Student: How does a binder grip a surface where exposed hydrophobic side chains, which favor burial, lie among acidic ones, which need water or a polar partner? The target is annotated as an MHC class I antigen, possibly a single domain, and the binder is an 87-residue minibinder.

Target: MYSGPLRISEGERFALDSYGNGAAYTFRDKTGKESVWMQDDDASAFRETYDALQTLLPSFGPDEILGILWNDHDYGAAASPDADA

Starting design: MRERLERYFDPDSPIFEAYYPYVARFFDETPYEPDPALIREIEAFERTAGPVVRAFLRFLREDAAFFSPRSLRKLIRLARYLARAQQ

Folding the sequences together gives this model.
């Protein structure tokens, strides 16, 4: 059972929610109305990249960091439309 | 691949800890034919980059065959983000 969600990052376009203290995430494009659910090994891999980007690019805001993940790391290609899509 | 990256970065550096897991996702032991345009882009960027970004770009240029052209373009883009962040 996952506790949460806890919103750990959010900009004007993207949002990231953590569940179960990092056991799972929902990574959301609020403008495009799509999201990616990640759990277990996928959640760990995602978080490792997210943390690396935060360390490498500390002056970047949430939309910039999450945008790199969505576009350059292809999480957007794995996204599903929100339920009413 | 860690051994290759250690040739360019101090393994005790906090920056190494961030680069290694990131770069490892794109590394492919099956060699590719490097795109000459990407190599020229890396060389041009090396000439103006600060020391940390230059070391990363040198790694990308010398080991380019271990990255698909799509992956190499993403890593070059990361280098540009890093250069921006250091200004």
């Amino acid at each position: 059972m996952y506790s949460g969600p806890l919103r750990i990052s959010e900009g004007e376009r993207f949002a990231l929610d953590s569940y179960g203290n990092g056991a799972a995430y929902t990574f959301r494009d609020k403008t495009g109305k799509e999201s990616v659910w990640m759990q277990d090994d996928d959640a760990s891999a995602f978080r490792e990249t997210y943390d690396a980007l935060q360390t490498l690019l500390p002056s970047f805001g949430p939309d910039e960091i999450l945008g790199i993940l969505w576009n350059d790391h292809d999480y957007g290609a794995a996204a599903s439309p929100d339920a009413d899509a | 691949m860690r051994e290759r990256l250690e040739r360019y970065f101090d393994p005790d550096s906090p920056i190494f800890e961030a680069y290694y897991p990131y770069v490892a996702r794109f590394f492919d032991e099956t060699p590719y034919e490097p795109d000459p345009a990407l190599i020229r882009e890396i060389e041009a960027f090396e000439r103006t980059a600060g020391p940390v970004v230059r070391a990363f770009l040198r790694f990308l240029r010398e080991d380019a065959a271990f990255f698909s052209p799509r992956s190499l373009r993403k890593l070059i883009r990361l280098a540009r983000y890093l250069a921006r962040a250091q200004q």

Tutor: It starts with two helices against the site. Binder helix 2 lies along target Glu48, Leu56 and His73, while helix 5 covers target Leu57, Phe60 and several acidic residues. All structures and outcomes here are computed predictions, with no laboratory measurement behind them. Each variant is compared with the working design, the best so far, and its swaps in the binder carry forward only if it does better.

Student: How does Arg84Tyr fare against the starting design?

Tutor: It is predicted to fare worse. Binder Arg84, on helix 5, rests on target Phe60 and forms a salt bridge with Glu64. Tyrosine cannot supply that positive charge, a likely cause, although the variant cannot be placed reliably on the target.

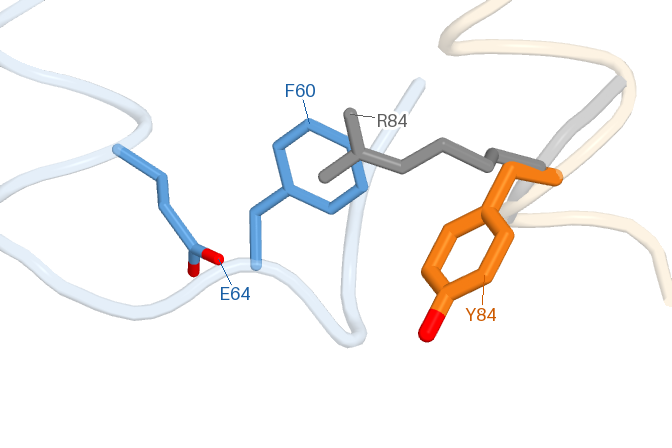
Arg84Tyr beside target Phe60 and Glu64, with the old side chain gray, the new one orange and target residues blue. In every panel, a dashed line is a polar contact in that particular model; the text follows the consensus of the predictions, so the two can differ.

Student: What does Tyr81Met do to affinity?

Tutor: Predicted affinity decreases. Binder Tyr81, also on helix 5, nestles against target Leu57, Phe60 and Ile68 and hydrogen-bonds to Asp72. Methionine's contacts are uncertain, but it offers neither the broad ring nor the hydroxyl.

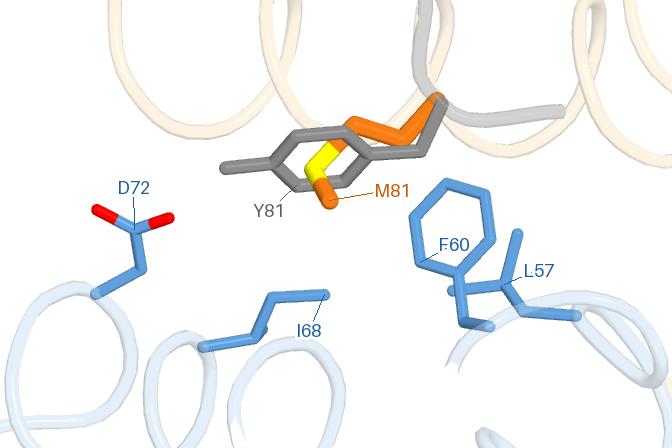
Tyr81Met with target Leu57, Phe60, Ile68 and Asp72.

Student: Is the Ala85His variant a stronger or weaker binder?

Tutor: Weaker, as modelled. Binder Ala85 sets its methyl group against target Leu57. A larger, polar ring may fit poorly against that loop, though no dependable arrangement emerges to confirm this.

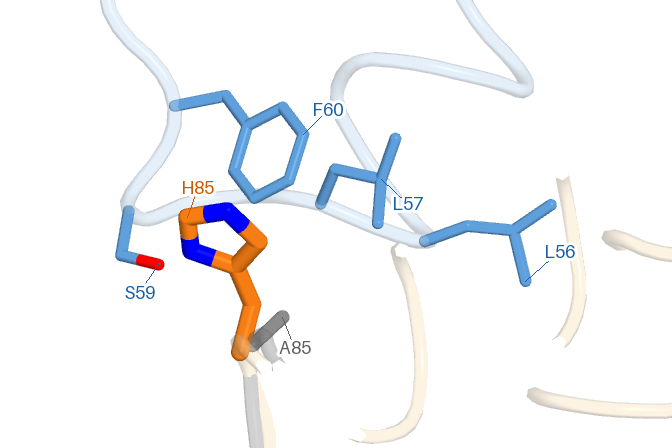
Ala85His laid onto the earlier design's pose, near target Leu56, Leu57, Ser59 and Phe60.

Student: Does Tyr81Asn help or harm binding?

Tutor: It harms predicted binding, and leaves the binder's position unclear. Asparagine can hydrogen-bond, but is probably too short and polar to cover target Leu57, Phe60 and Ile68 while reaching Asp72.

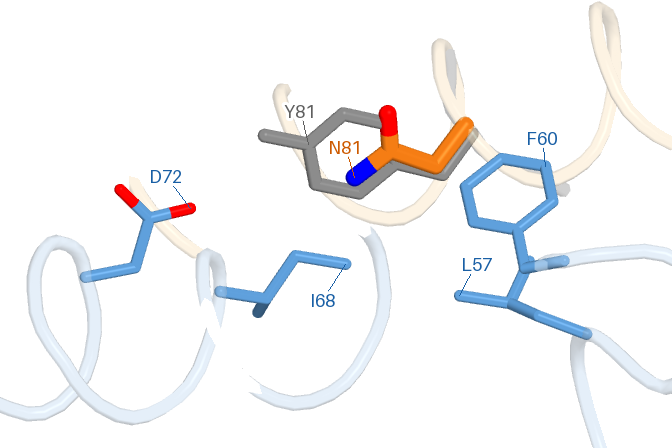
Tyr81Asn with target Leu57, Phe60, Ile68 and Asp72.

Student: Is binding diminished or enhanced with Tyr81Ile?

Tutor: Diminished, in the prediction. Isoleucine's contacts are unresolved, but with the methionine result, this suggests that hydrophobicity alone cannot replace tyrosine's shape and reach.

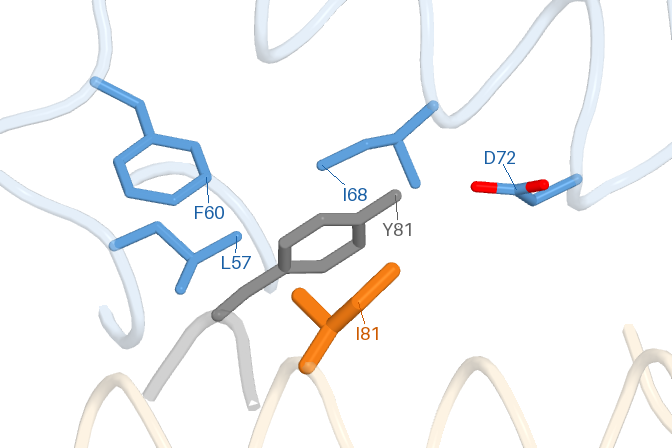
Tyr81Ile with target Leu57, Phe60, Ile68 and Asp72.

Student: How does Ala85Leu fare?

Tutor: It is predicted to fare worse. Leucine should suit target Leu57 chemically, so size, which it shares with histidine, is the likelier problem. There is no trustworthy geometry to check that against.

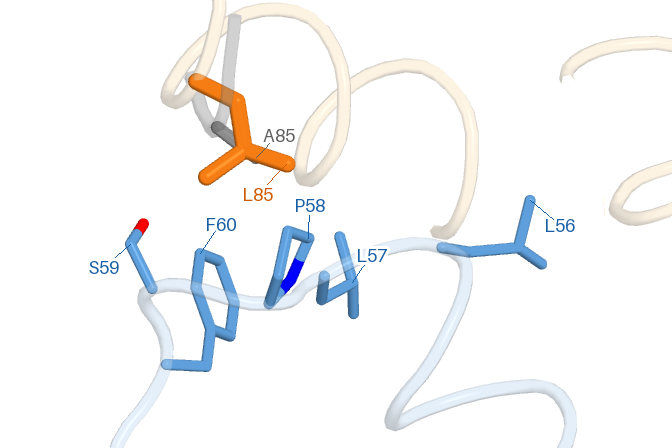
Ala85Leu near target Leu56, Leu57, Pro58, Ser59 and Phe60.

Student: What is the effect of Arg25Pro/Arg70Asn on affinity?

Tutor: Computed affinity increases, and this becomes the working design. Binder Arg25, on helix 2, makes a salt bridge with target Glu48 and hydrogen bonds to Thr49 and the Ala45 backbone. Proline gives these up without finding a consistent partner, and binder position 70, on helix 5, has none before or after. The contacts do not explain the gain, and neither swap can be credited alone.

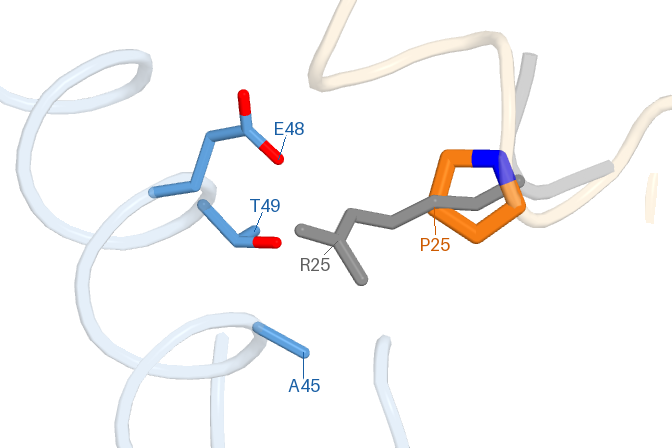
Arg25Pro with target Ala45, Glu48 and Thr49.

Student: Is Arg84Pro stronger or weaker than this working design?

Tutor: Far weaker, by prediction, with no clear placement. Proline lacks arginine's charge for target Glu64 and its reach toward Phe60. Having no backbone amide hydrogen, it may also distort helix 5.

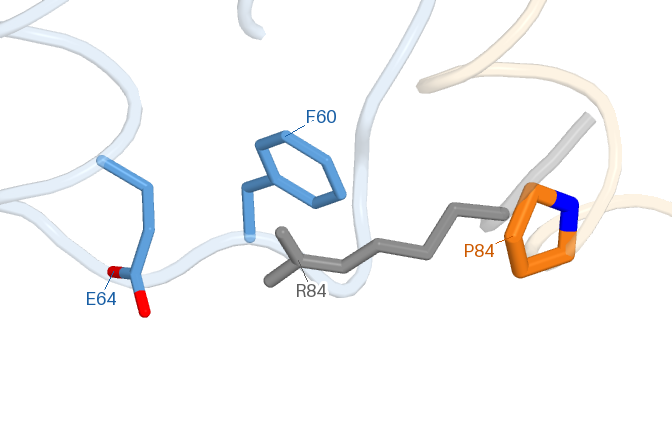
Arg84Pro with target Phe60 and Glu64.

Student: Tell me plainly whether Tyr81Glu helps or harms.

Tutor: It greatly harms modelled binding. In this working design, binder Tyr81 still meets target Leu57, Phe60 and Ile68, though without the Asp72 hydrogen bond. Glutamate's position is uncertain, but a negative charge would plausibly suit neither that hydrophobic patch nor the acid beside it.

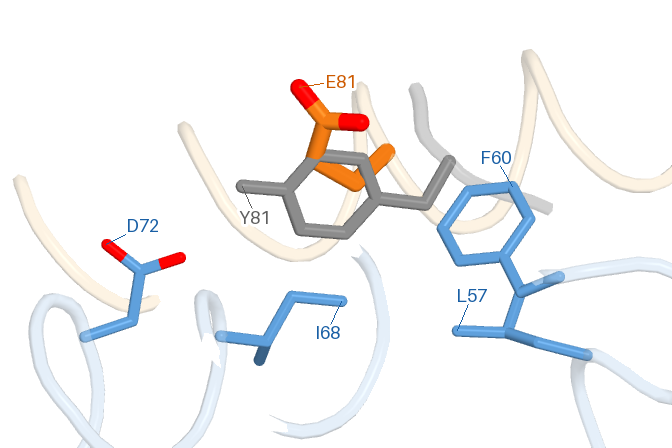
Tyr81Glu with target Leu57, Phe60, Ile68 and Asp72.

Student: Does Arg84Lys/Ala85Tyr diminish or enhance binding?

Tutor: Predicted binding is sharply diminished. Both original binder residues now lean on target Phe60, with Arg84 also paired to Glu64. Lysine keeps the charge but loses the flat guanidinium group, while tyrosine adds bulk. Either could be responsible, and the new contacts cannot be assigned.

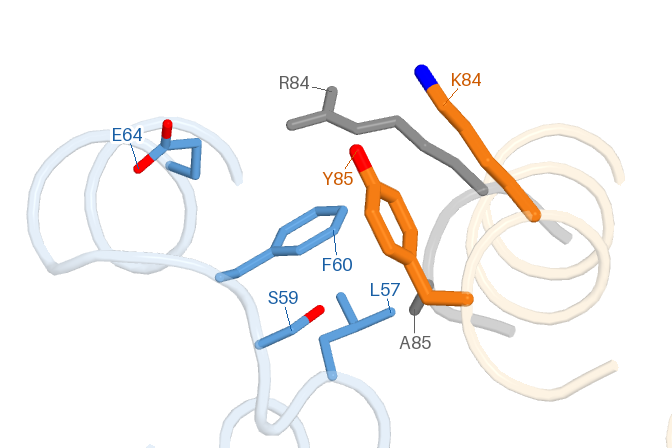
Arg84Lys/Ala85Tyr with target Leu57, Ser59, Phe60 and Glu64.

Student: How does Phe26Met compare with the working design?

Tutor: It fares worse in the prediction. Binder Phe26, on helix 2, lies against target His73, which methionine only grazes. Binder Lys74 also loses its packing against target Asp72. A rigid aromatic ring probably supports this corner better than a flexible chain.

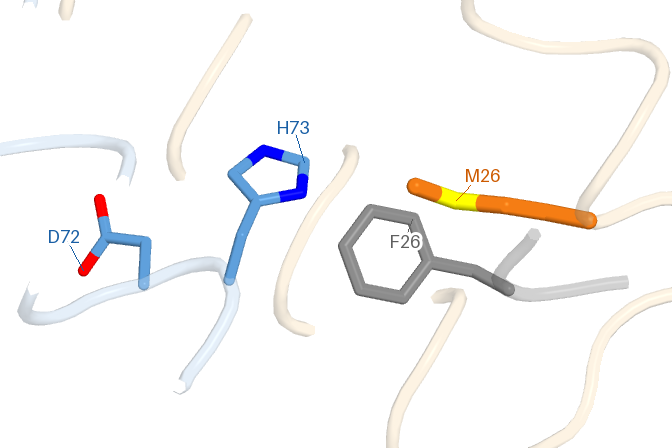
Phe26Met with target Asp72 and His73.

Student: What happens to affinity with Lys74Asn/Ala85Leu?

Tutor: Expected affinity decreases steeply. Binder Lys74, on helix 5, lies along target Asp72, hydrogen-bonds to its backbone and forms a salt bridge with target Asp74. Short, neutral asparagine cannot make that bridge, and leucine may crowd target Phe60. The bound arrangement is unclear, and since Ala85Leu is unfavorable in the starting design, the loss cannot be pinned on Lys74Asn alone.

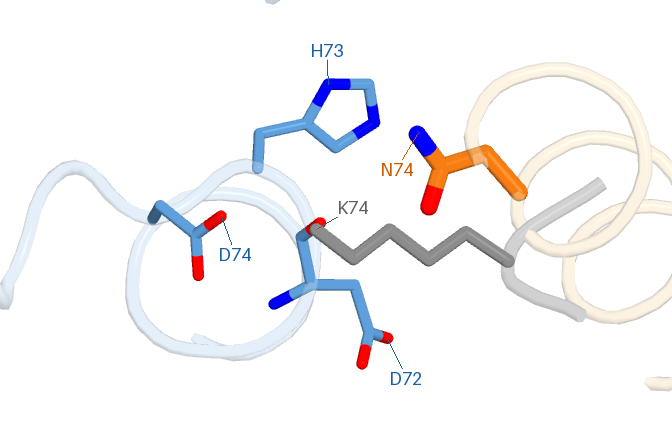
Lys74Asn with target Asp72, His73 and Asp74.

Student: Does Arg77Asn make a stronger or weaker binder?

Tutor: Neither; it is predicted to be about on par, so Arg77 stays. This helix 5 arginine rests against target Asp72 in a salt bridge, whereas asparagine hardly reaches it. The bridge apparently adds little, perhaps because water competes for both charges.

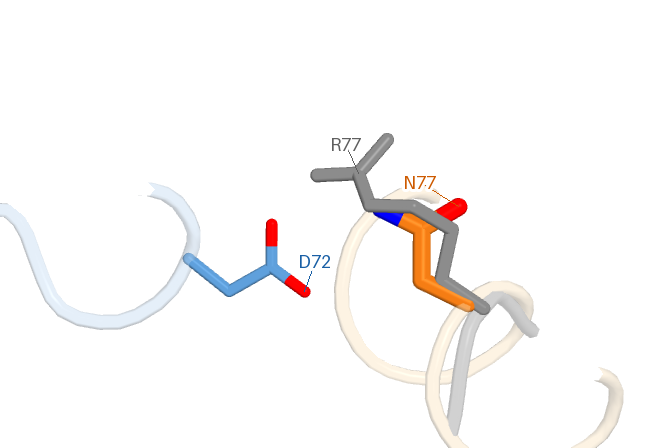
Arg77Asn with target Asp72.

Student: Does Pro21Ile help or harm?

Tutor: It helps predicted binding greatly and joins the working design. Binder Pro21 touches target Glu48, while isoleucine reaches Ala52 as well. The added hydrophobic contact and restored backbone amide may seat helix 2 better.

Its neighbors adjust too. Binder Pro25 now meets target His73. Binder Tyr22 trades contact with target Thr49 for Leu56, and its hydrogen bond to His73 gives way to one from its own backbone. Binder Lys74 loses its hydrogen bond to the backbone of target Asp72.

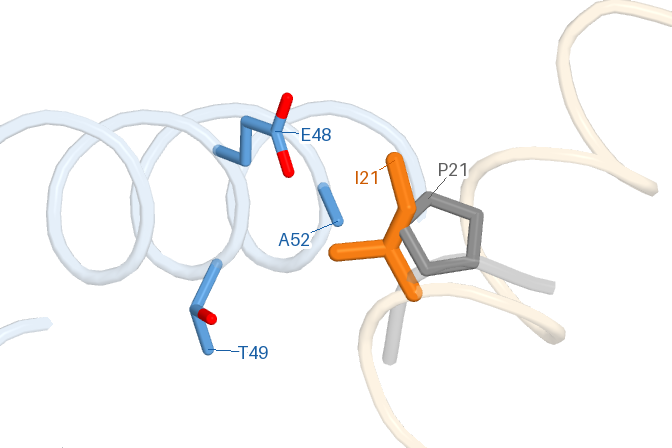
Pro21Ile with target Glu48, Thr49 and Ala52.

Student: Is binding diminished or enhanced with Leu82Phe?

Tutor: Diminished, as computed. Binder Leu82, on helix 5, touches target Leu56 and Leu57. Phenylalanine keeps only Leu56, and binder Tyr22 loses its contact with that residue. The larger ring seems to fit less well where the two binder helices converge.

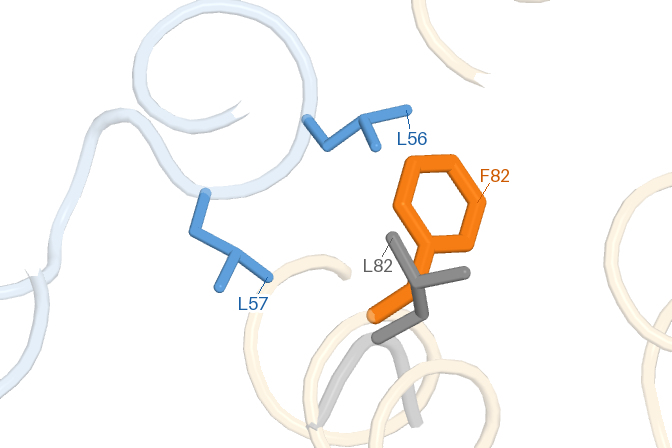
Leu82Phe with target Leu56 and Leu57.

Student: How does Tyr19Leu fare?

Tutor: It is predicted to fare better, and is carried forward. Either side chain at this helix 2 position contacts target Leu56. With leucine, binder Ala85 gains contact with target Leu57, while binder Tyr22 loses target Leu56. The smaller side chain may let the helices settle more comfortably, though the contacts alone do not establish why.

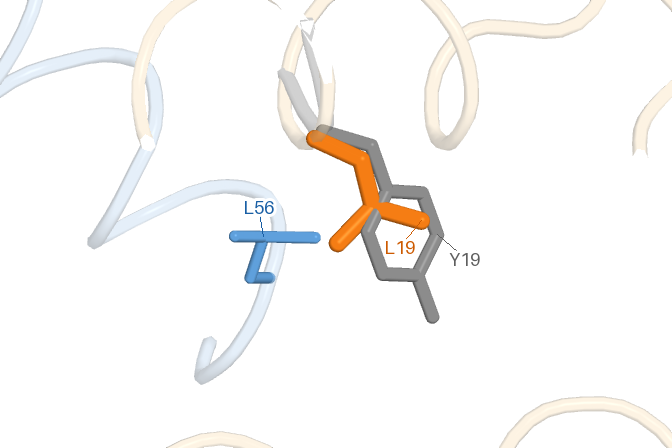
Tyr19Leu with target Leu56.

Student: What does Arg77Met/Tyr81Asp do to affinity?

Tutor: Predicted affinity decreases. Methionine gives up the salt bridge to target Asp72 and merely brushes it. Aspartate still touches target Leu57 and Phe60, but loses Ile68 and the Asp72 hydrogen bond. The single swaps point toward binder position 81 as the main cause, although this pair does not isolate it.

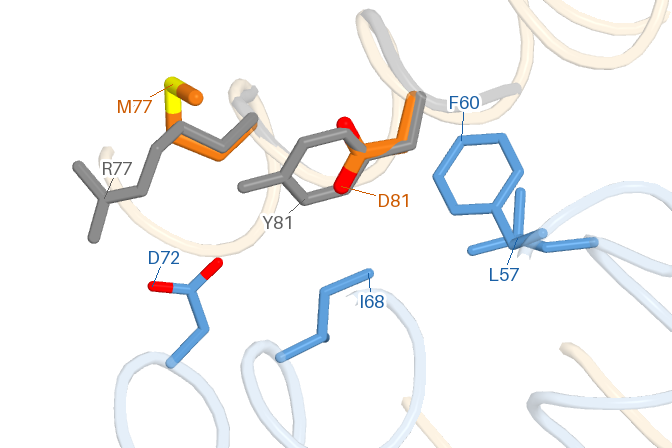
Arg77Met/Tyr81Asp with target Leu57, Phe60, Ile68 and Asp72.

Student: Which design is best overall?

Tutor: The one carrying Tyr19Leu/Pro21Ile/Arg25Pro/Arg70Asn. It is predicted to bind far better than the starting design, and its interface is modelled with confidence.

Final design: MRERLERYFDPDSPIFEALYIYVAPFFDETPYEPDPALIREIEAFERTAGPVVRAFLRFLREDAAFFSPNSLRKLIRLARYLARAQQ

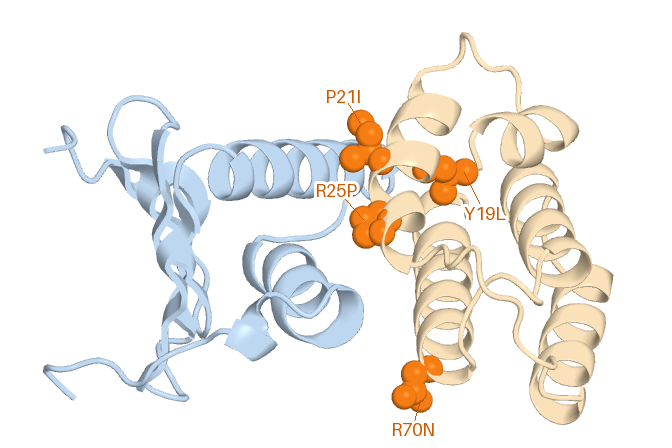
The whole final complex, with the target pale blue, the binder pale orange and side chains that differ from the start as orange spheres.

Student: So what does this target want from a binder?

Tutor: The predictions favor closely fitted hydrophobic side chains bordered by positive charges. On binder helix 5, that means Tyr81 covering target Leu57, Phe60 and Ile68 with its hydroxyl available to Asp72, and Arg84 spanning target Phe60 and Glu64. Beside them, they favor leucine at binder position 82 and a small alanine at 85. Binder Lys74 probably contributes through target Asp72 and Asp74, while binder Arg77 appears replaceable by asparagine.

On helix 2, they favor Leu19 against target Leu56, Ile21 against target Glu48 and Ala52, and the ring of Phe26 against target His73. Binder Pro25 also meets His73, though its own contribution is not isolated.

They disfavor replacing binder Tyr81 with aliphatic, small polar or acidic residues, putting tyrosine or proline at 84, adding bulk at 82 or 85, and exchanging the ring at 26 for methionine.